The target was ribonuclease T1 from Glomerellales.

Target sequence: MHLGAAIIAALSLTGYAFPRQRPGYVRMLPRANDTEISCGQTEYTLTEVRSAADAACQHVEDGTTAGSSSYPHTYRNQEGFDFNGVEGPFVEFPMKTSGVYKGGKPGADRVIINEKCVLAGQITHTGANGNAFVGCEGTS

Starting minibinder sequence: QKTDLERAKELLKKLEYIFDKGVKEADKYIERAYFTLWLVDEEDDPEKKKEIYEKEIKFLEEKIKELEKKLQ

Predicted structure:
Amino acid sequence: MHLGAAIIAALSLTGYAFPRQRPGYVRMLPRANDTEISCGQTEYTLTEVRSAADAACQHVEDGTTAGSSSYPHTYRNQEGFDFNGVEGPFVEFPMKTSGVYKGGKPGADRVIINEKCVLAGQITHTGANGNAFVGCEGTS
Amino acid sequence: QKTDLERAKELLKKLEYIFDKGVKEADKYIERAYFTLWLVDEEDDPEKKKEIYEKEIKFLEEKIKELEKKLQ
Repeated sequence: MHLGAAIIAALSLTGYAFPRQRPGYVRMLPRANDTEISCGQTEYTLTEVRSAADAACQHVEDGTTAGSSSYPHTYRNQEGFDFNGVEGPFVEFPMKTSGVYKGGKPGADRVIINEKCVLAGQITHTGANGNAFVGCEGTS
Repeated sequence: QKTDLERAKELLKKLEYIFDKGVKEADKYIERAYFTLWLVDEEDDPEKKKEIYEKEIKFLEEKIKELEKKLQ
């Protein structure tokens, strides 16, 4: 079932500011602040977070990974993030400002979804030791 | 012929099976393996990628043999 997709659709707050996306209409009503979270010094818009989460969800449903990468794969939450009560099992998937991750260098930043495709949070290796993660802004 | 990535994914599946059967020590090797895969994906030099893969695969094979002895 696509609970993550439903939540993403519910979180697509575009219904308030941009109810339908058309070329001229989008430019006429820009979102007030597309920069919603920071991972280290990298800032991600809500759209970039949702796009990464949607791609992760699609891979989970299809049983695939992006390109020749290992992503998405299980995130075991050894760091103990509470993710605002979103329960696992979790997967991690690279999050990039350059577009949806299709393979290649993953970078340090991840979106986390659960097996029901609910967005749990964003975490990063930036500012952490070794393989550890710290939460991006808004993830605890 | 399997690629190094395909072999690493196969070893990860074995580690996940061992963990799921209650041998929790497997968890640190799973985390190590995914960290190594991140380092490989960040590496541009194919020769260095190959070296990283070969070392990790050998290490994981040895640890899996040890952990399999703990299964019933």

Nothing here was measured: every structure and every effect on binding is a computed prediction.

## Mutant 1: Glu31 to Tyr

The Glu31 to Tyr mutant was predicted to bind far less avidly than the running best, at this point the starting design. Glu31, on the binder's second helix, had rested against target Gln78. With tyrosine there, no reliable binding arrangement emerged, which suggested that a bulky, rigid ring was hard to fit beside this polar loop.

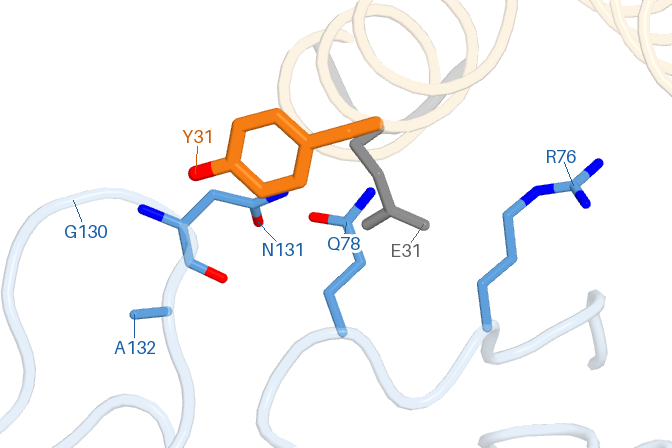
Glu31 to Tyr laid onto the earlier design's pose, with the old side chain gray, the new one orange, and target Arg76, Gln78, Gly130, Asn131 and Ala132 blue. Throughout, dashed lines are the polar contacts of just the one model drawn; the discussion ignores those that don't recur across predictions.

## Mutant 2: Glu31 to Asp

Changing Glu31 to Asp likely left complex formation unaffected. The shorter acid formed a hydrogen bond to target Gln78 in place of packing against it. Meanwhile, on the binder's first helix, Leu5 lost touch with target Ser68 and Lys9 lost its hydrogen bond to the target's Ser69 backbone. Gains and losses may have cancelled, and the starting design remained the running best.

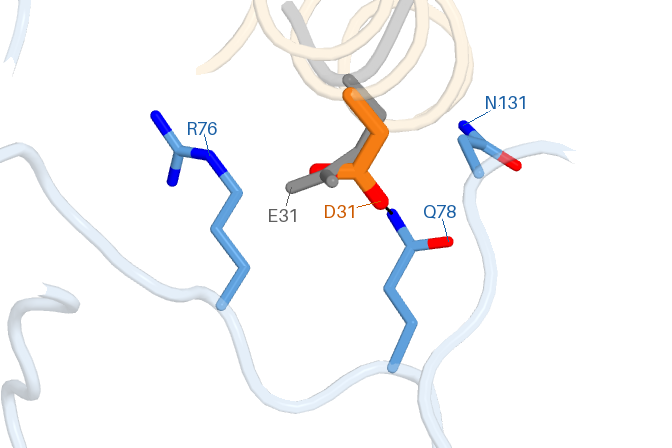
Glu31 to Asp, with target Arg76, Gln78 and Asn131.

## Mutant 3: Tyr34 to Trp

Tyr34 to Trp, on the binder's second helix, produced much tighter predicted binding than the running best. Both rings lay against target Ser70 and His73, but tryptophan's broader face probably covered them more fully.

Other contacts shifted too. Binder Lys9 traded its hydrogen bond to the target's Ser69 backbone for one to Ser70, and binder Leu5 left target Ser68. Binder Asp27 gained packing against target Gln78 and a hydrogen bond to it through its own backbone. Trp34 was carried forward.

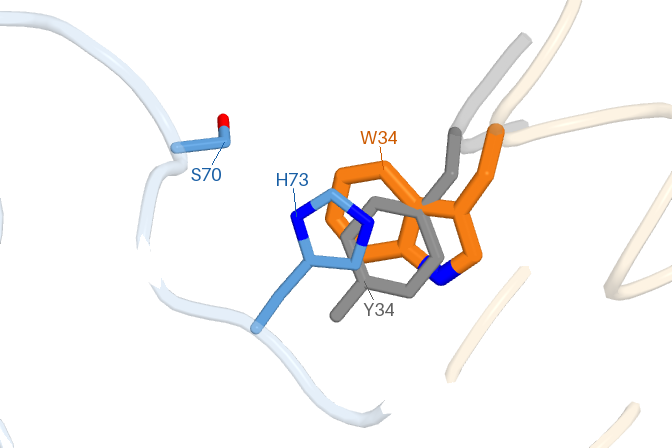
Tyr34 to Trp, with target Ser70 and His73.

## Mutant 4: Glu42 to Trp

Changing Glu42 to Trp was expected to weaken binding severely. Near the end of the binder's second helix, the glutamate had touched target Pro106 and hydrogen-bonded to the target's Gly107 backbone. The mutant could not be placed on the target with confidence. A large ring probably made a poor substitute for a slender carboxylate able to accept a backbone hydrogen bond.

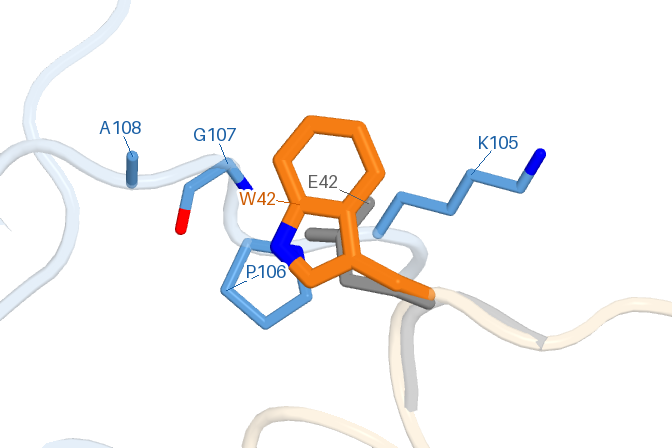
Glu42 to Trp laid onto the earlier design's pose, with target Lys105, Pro106, Gly107 and Ala108.

## Mutant 5: Lys9 to Gln

Lys9 to Gln brought a large loss of predicted affinity. Lysine had reached from the binder's first helix to hydrogen-bond with target Ser70, whereas glutamine made no lasting contact with the target. The backbone hydrogen bond from binder Asp27 to target Gln78 also disappeared. Lysine's extra length or its positive charge may have mattered, but this change could not separate the two.

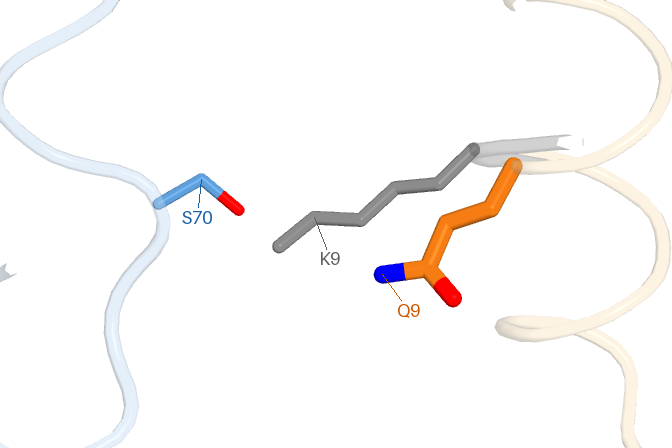
Lys9 to Gln, with target Ser70.

## Mutant 6: Glu31 to Gln

In the predictions, Glu31 to Gln appeared to boost binding. In the running best, Glu31 had packed against target Gln78 but sat close to another negative charge, target Glu79. Glutamine kept the packing and added hydrogen bonds to Glu79 and to the target's Asn131 backbone.

An amide of the same length seemed to turn a repulsion into an attraction, because it can donate hydrogen bonds where a carboxylate only accepts them. This reading also fitted the earlier mutants: aspartate had kept the charge, and tyrosine had removed it but added bulk. Gln31 joined Trp34 in the running best.

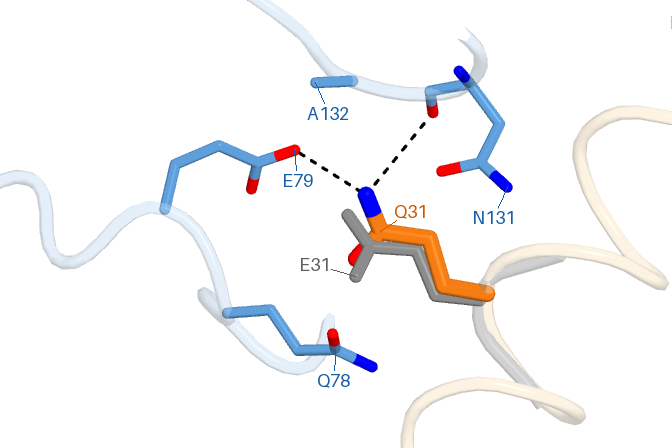
Glu31 to Gln, with target Gln78, Glu79, Asn131 and Ala132.

## Mutant 7: Ile30 to Val

The Ile30 to Val mutant was likely to bind far less avidly than the running best. From the binder's second helix, both side chains packed against target Arg76, although binder Lys9 lost its hydrogen bond to target Ser70 in the mutant. Valine, a carbon shorter, may have supported the arginine less snugly, but the contacts did not fully explain so large a drop.

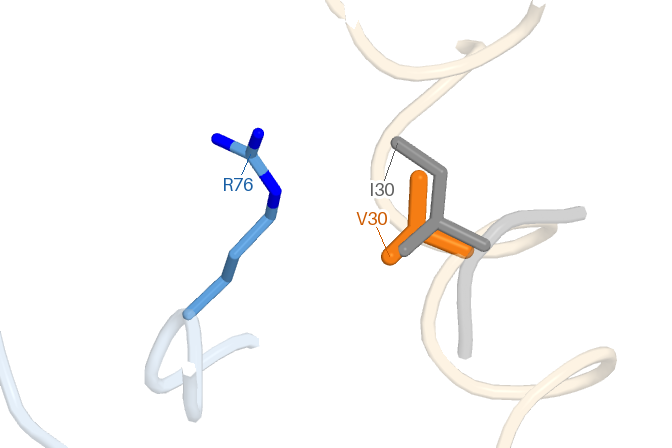
Ile30 to Val, with target Arg76.

## Mutant 8: Trp38 to Gln

Changing Trp38 to Gln was predicted to disfavor complex formation strongly. This tryptophan on the binder's second helix had nestled against target Pro106, Gly107, Ala108 and His125 while hydrogen-bonding to the Gly107 backbone. With glutamine, no convincing complex formed. An amide can also donate a hydrogen bond, so the missing ingredient was probably the wide, flat surface of the indole ring.

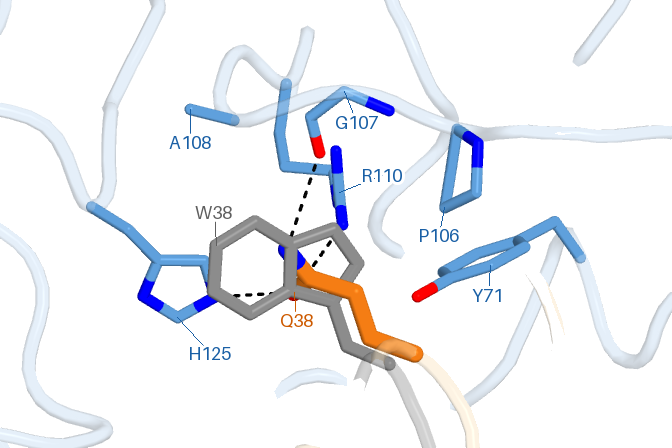
Trp38 to Gln, with target Tyr71, Pro106, Gly107, Ala108, Arg110 and His125.

## Mutant 9: Lys28 to His

Compared with the running best, Lys28 to His produced roughly equivalent computed binding, and it was not kept. Either residue, on the binder's second helix, only grazed target Gln78, so the position seemed peripheral. Binder Lys9 lost its hydrogen bond to target Ser70 here as well, a sign that losing this bond was not by itself enough to explain the drops in other mutants.

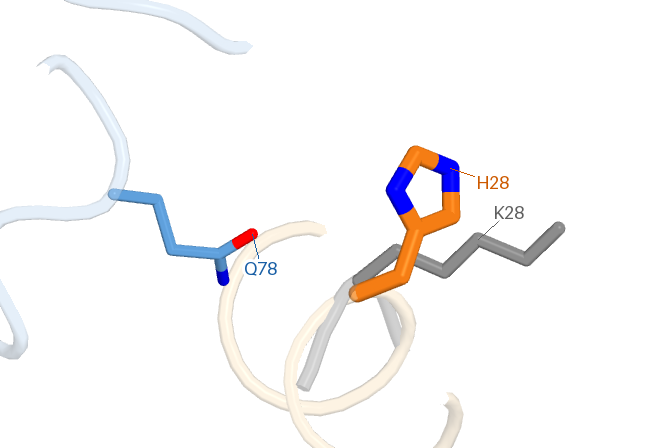
Lys28 to His, with target Gln78.

## Mutant 10: Phe35 to Tyr

Changing Phe35 to Tyr was expected to leave binding essentially unchanged. Phenylalanine, midway along the binder's second helix, had lain against target His125, Gly130 and Asn131. Tyrosine held on to His125 and Asn131 but not Gly130, and its hydroxyl found no hydrogen-bond partner on the target. The similar ring apparently did much the same job, and the running best kept Phe35.

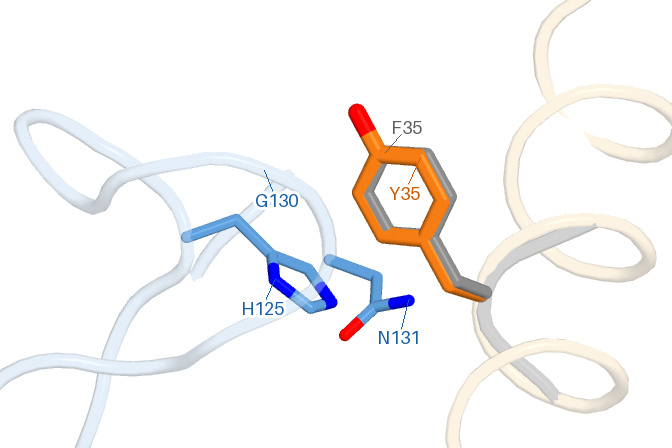
Phe35 to Tyr, with target His125, Gly130 and Asn131.

## Mutant 11: Asp44 to His

Asp44 to His led to a steep fall in predicted affinity. Asp44, in the loop after the binder's second helix, had formed a salt bridge with target Lys105. Histidine offered no negative charge to pair with the lysine, and the mutant's position on the target became uncertain. The charge pair had probably helped secure this end of the interface.

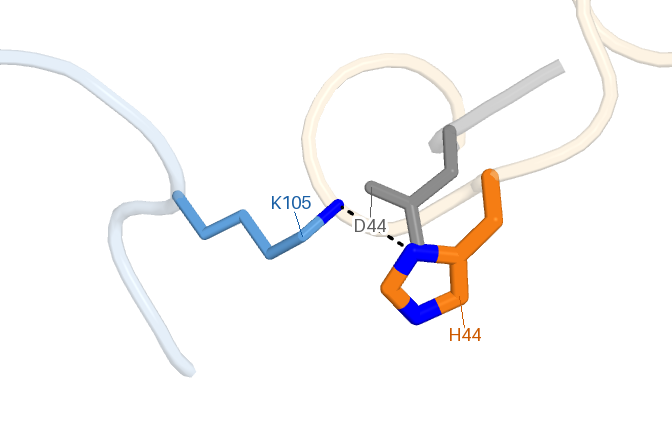
Asp44 to His, with target Lys105.

## Mutant 12: Glu42 to Arg

Glu42 to Arg appeared to compromise modelled binding badly. In the running best, Glu42 lay against target Lys105 and Pro106 and hydrogen-bonded to the target's Gly107 backbone, while the mutant gave no dependable complex. Arginine, like tryptophan before it, could not accept a hydrogen bond through its side chain, and its positive charge may also have repelled Lys105.

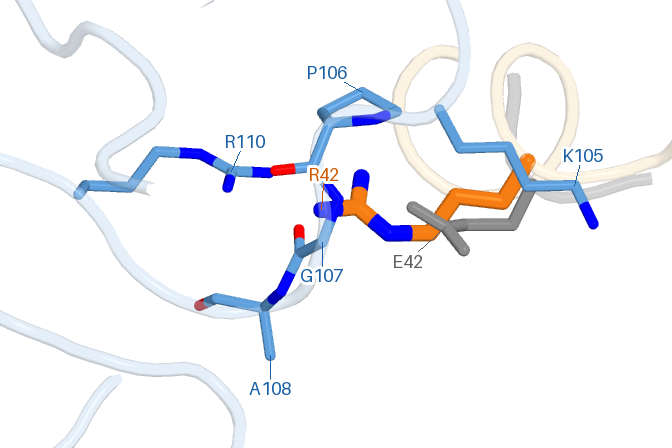
Glu42 to Arg laid onto the earlier design's pose, with target Lys105, Pro106, Gly107, Ala108 and Arg110.

## Mutant 13: Glu42 to Asn

The Glu42 to Asn mutant was predicted to bind much less avidly than the running best. Again no well-defined complex replaced the one in which glutamate had met target Lys105, Pro106 and Gly107. Asparagine is small and can accept hydrogen bonds, so bulk or positive charge could not account for every loss here. All the substitutions pointed to a need for glutamate's negative charge, its particular reach, or both.

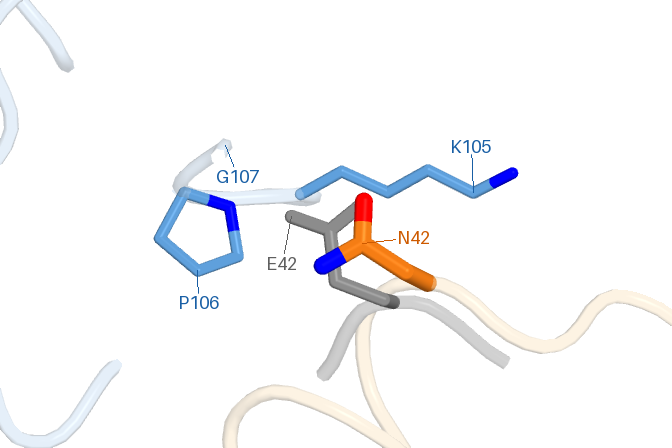
Glu42 to Asn, with target Lys105, Pro106 and Gly107.

## Mutant 14: Trp34 to Leu

Changing Trp34 to Leu likely disfavored complex formation by a wide margin. Tryptophan had covered target Ser70 and His73, but with leucine the binder found no clear seat on the target. Hydrophobicity alone seemed insufficient: a small, branched side chain lacks the flat face that an aromatic ring can lay against a histidine.

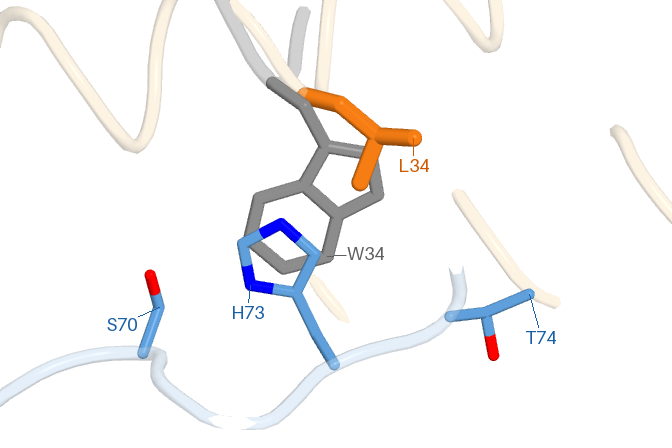
Trp34 to Leu, with target Ser70, His73 and Thr74.

## Mutant 15: Phe35 to Trp

Phe35 to Trp in the binder produced far looser predicted binding than the running best. Tryptophan still touched target Gly130 and Asn131 but lost His125, which both phenylalanine and tyrosine had reached. The double ring may have been too wide to settle against that histidine. Enlarging an aromatic side chain had helped at binder position 34, but the benefit did not extend to its neighbor.

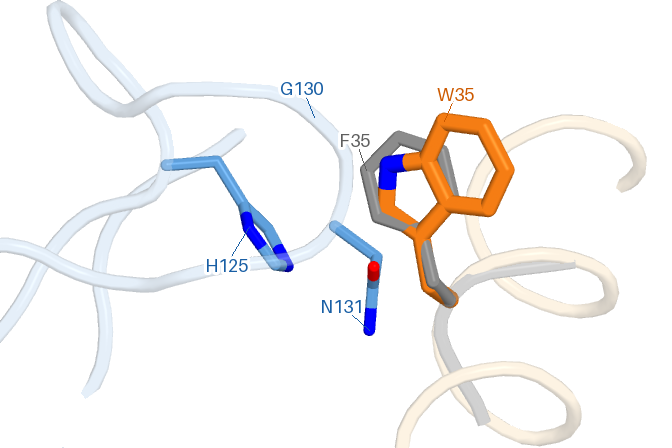
Phe35 to Trp, with target His125, Gly130 and Asn131.

## Mutant 16: Trp34 to Tyr

Returning Trp34 to Tyr, now with Gln31 present, was expected to weaken binding. Tyrosine kept the contact with target His73 but no longer reached target Ser70, and binder Lys9 lost its hydrogen bond to that serine. The drop was milder than with leucine, consistent with a site that preferred an aromatic ring and was best covered by the larger one.

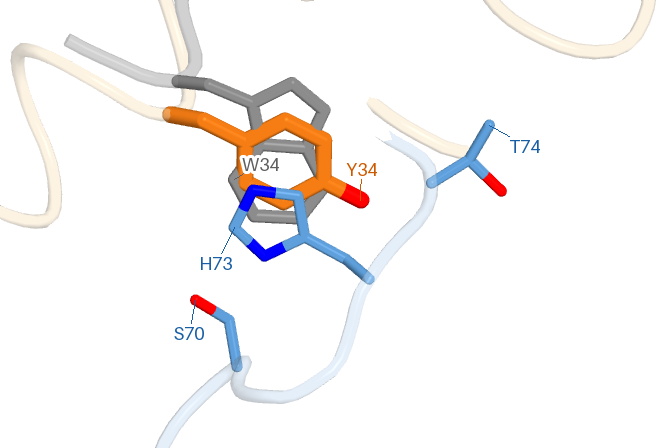
Trp34 to Tyr, with target Ser70, His73 and Thr74.

## The final design

The best design overall was mutant 6, which combined Tyr34 to Trp with Glu31 to Gln. It was predicted to bind far better than the starting design, through a confidently modelled interface.

Final sequence: QKTDLERAKELLKKLEYIFDKGVKEADKYIQRAWFTLWLVDEEDDPEKKKEIYEKEIKFLEEKIKELEKKLQ

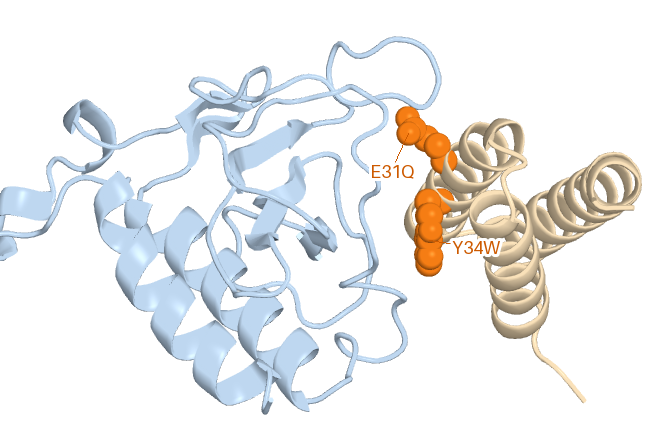
The whole final complex, with the target pale blue, the binder pale orange, and the changed side chains Gln31 and Trp34 as orange spheres.

## What the target wanted

The predictions favored a binder that laid its second helix across the target's loops, with aromatic side chains at the center. Trp34 covered target Ser70 and His73, Trp38 met the target's Pro106 to Ala108 stretch and His125, and a single ring, Phe or Tyr, suited binder position 35 beside target His125 and Asn131.

Around this core, they favored matched polar groups: neutral Gln31 facing target Glu79, acidic Glu42 and Asp44 by the target's Lys105 to Gly107 loop, and Lys9 reaching toward target Ser70. Target Arg76 was held by binder Ile30 and Phe19 and by a salt bridge from binder Asp27, although of these only Ile30 was varied.

The changes to avoid, by these predictions, were smaller side chains at binder positions 9, 30, 34 and 38, a bulky ring at 31, tryptophan at 35, and loss of the acid at 42 or 44. An acid at 31 was tolerated, but glutamine was the better predicted partner for the target's nearby negative charge.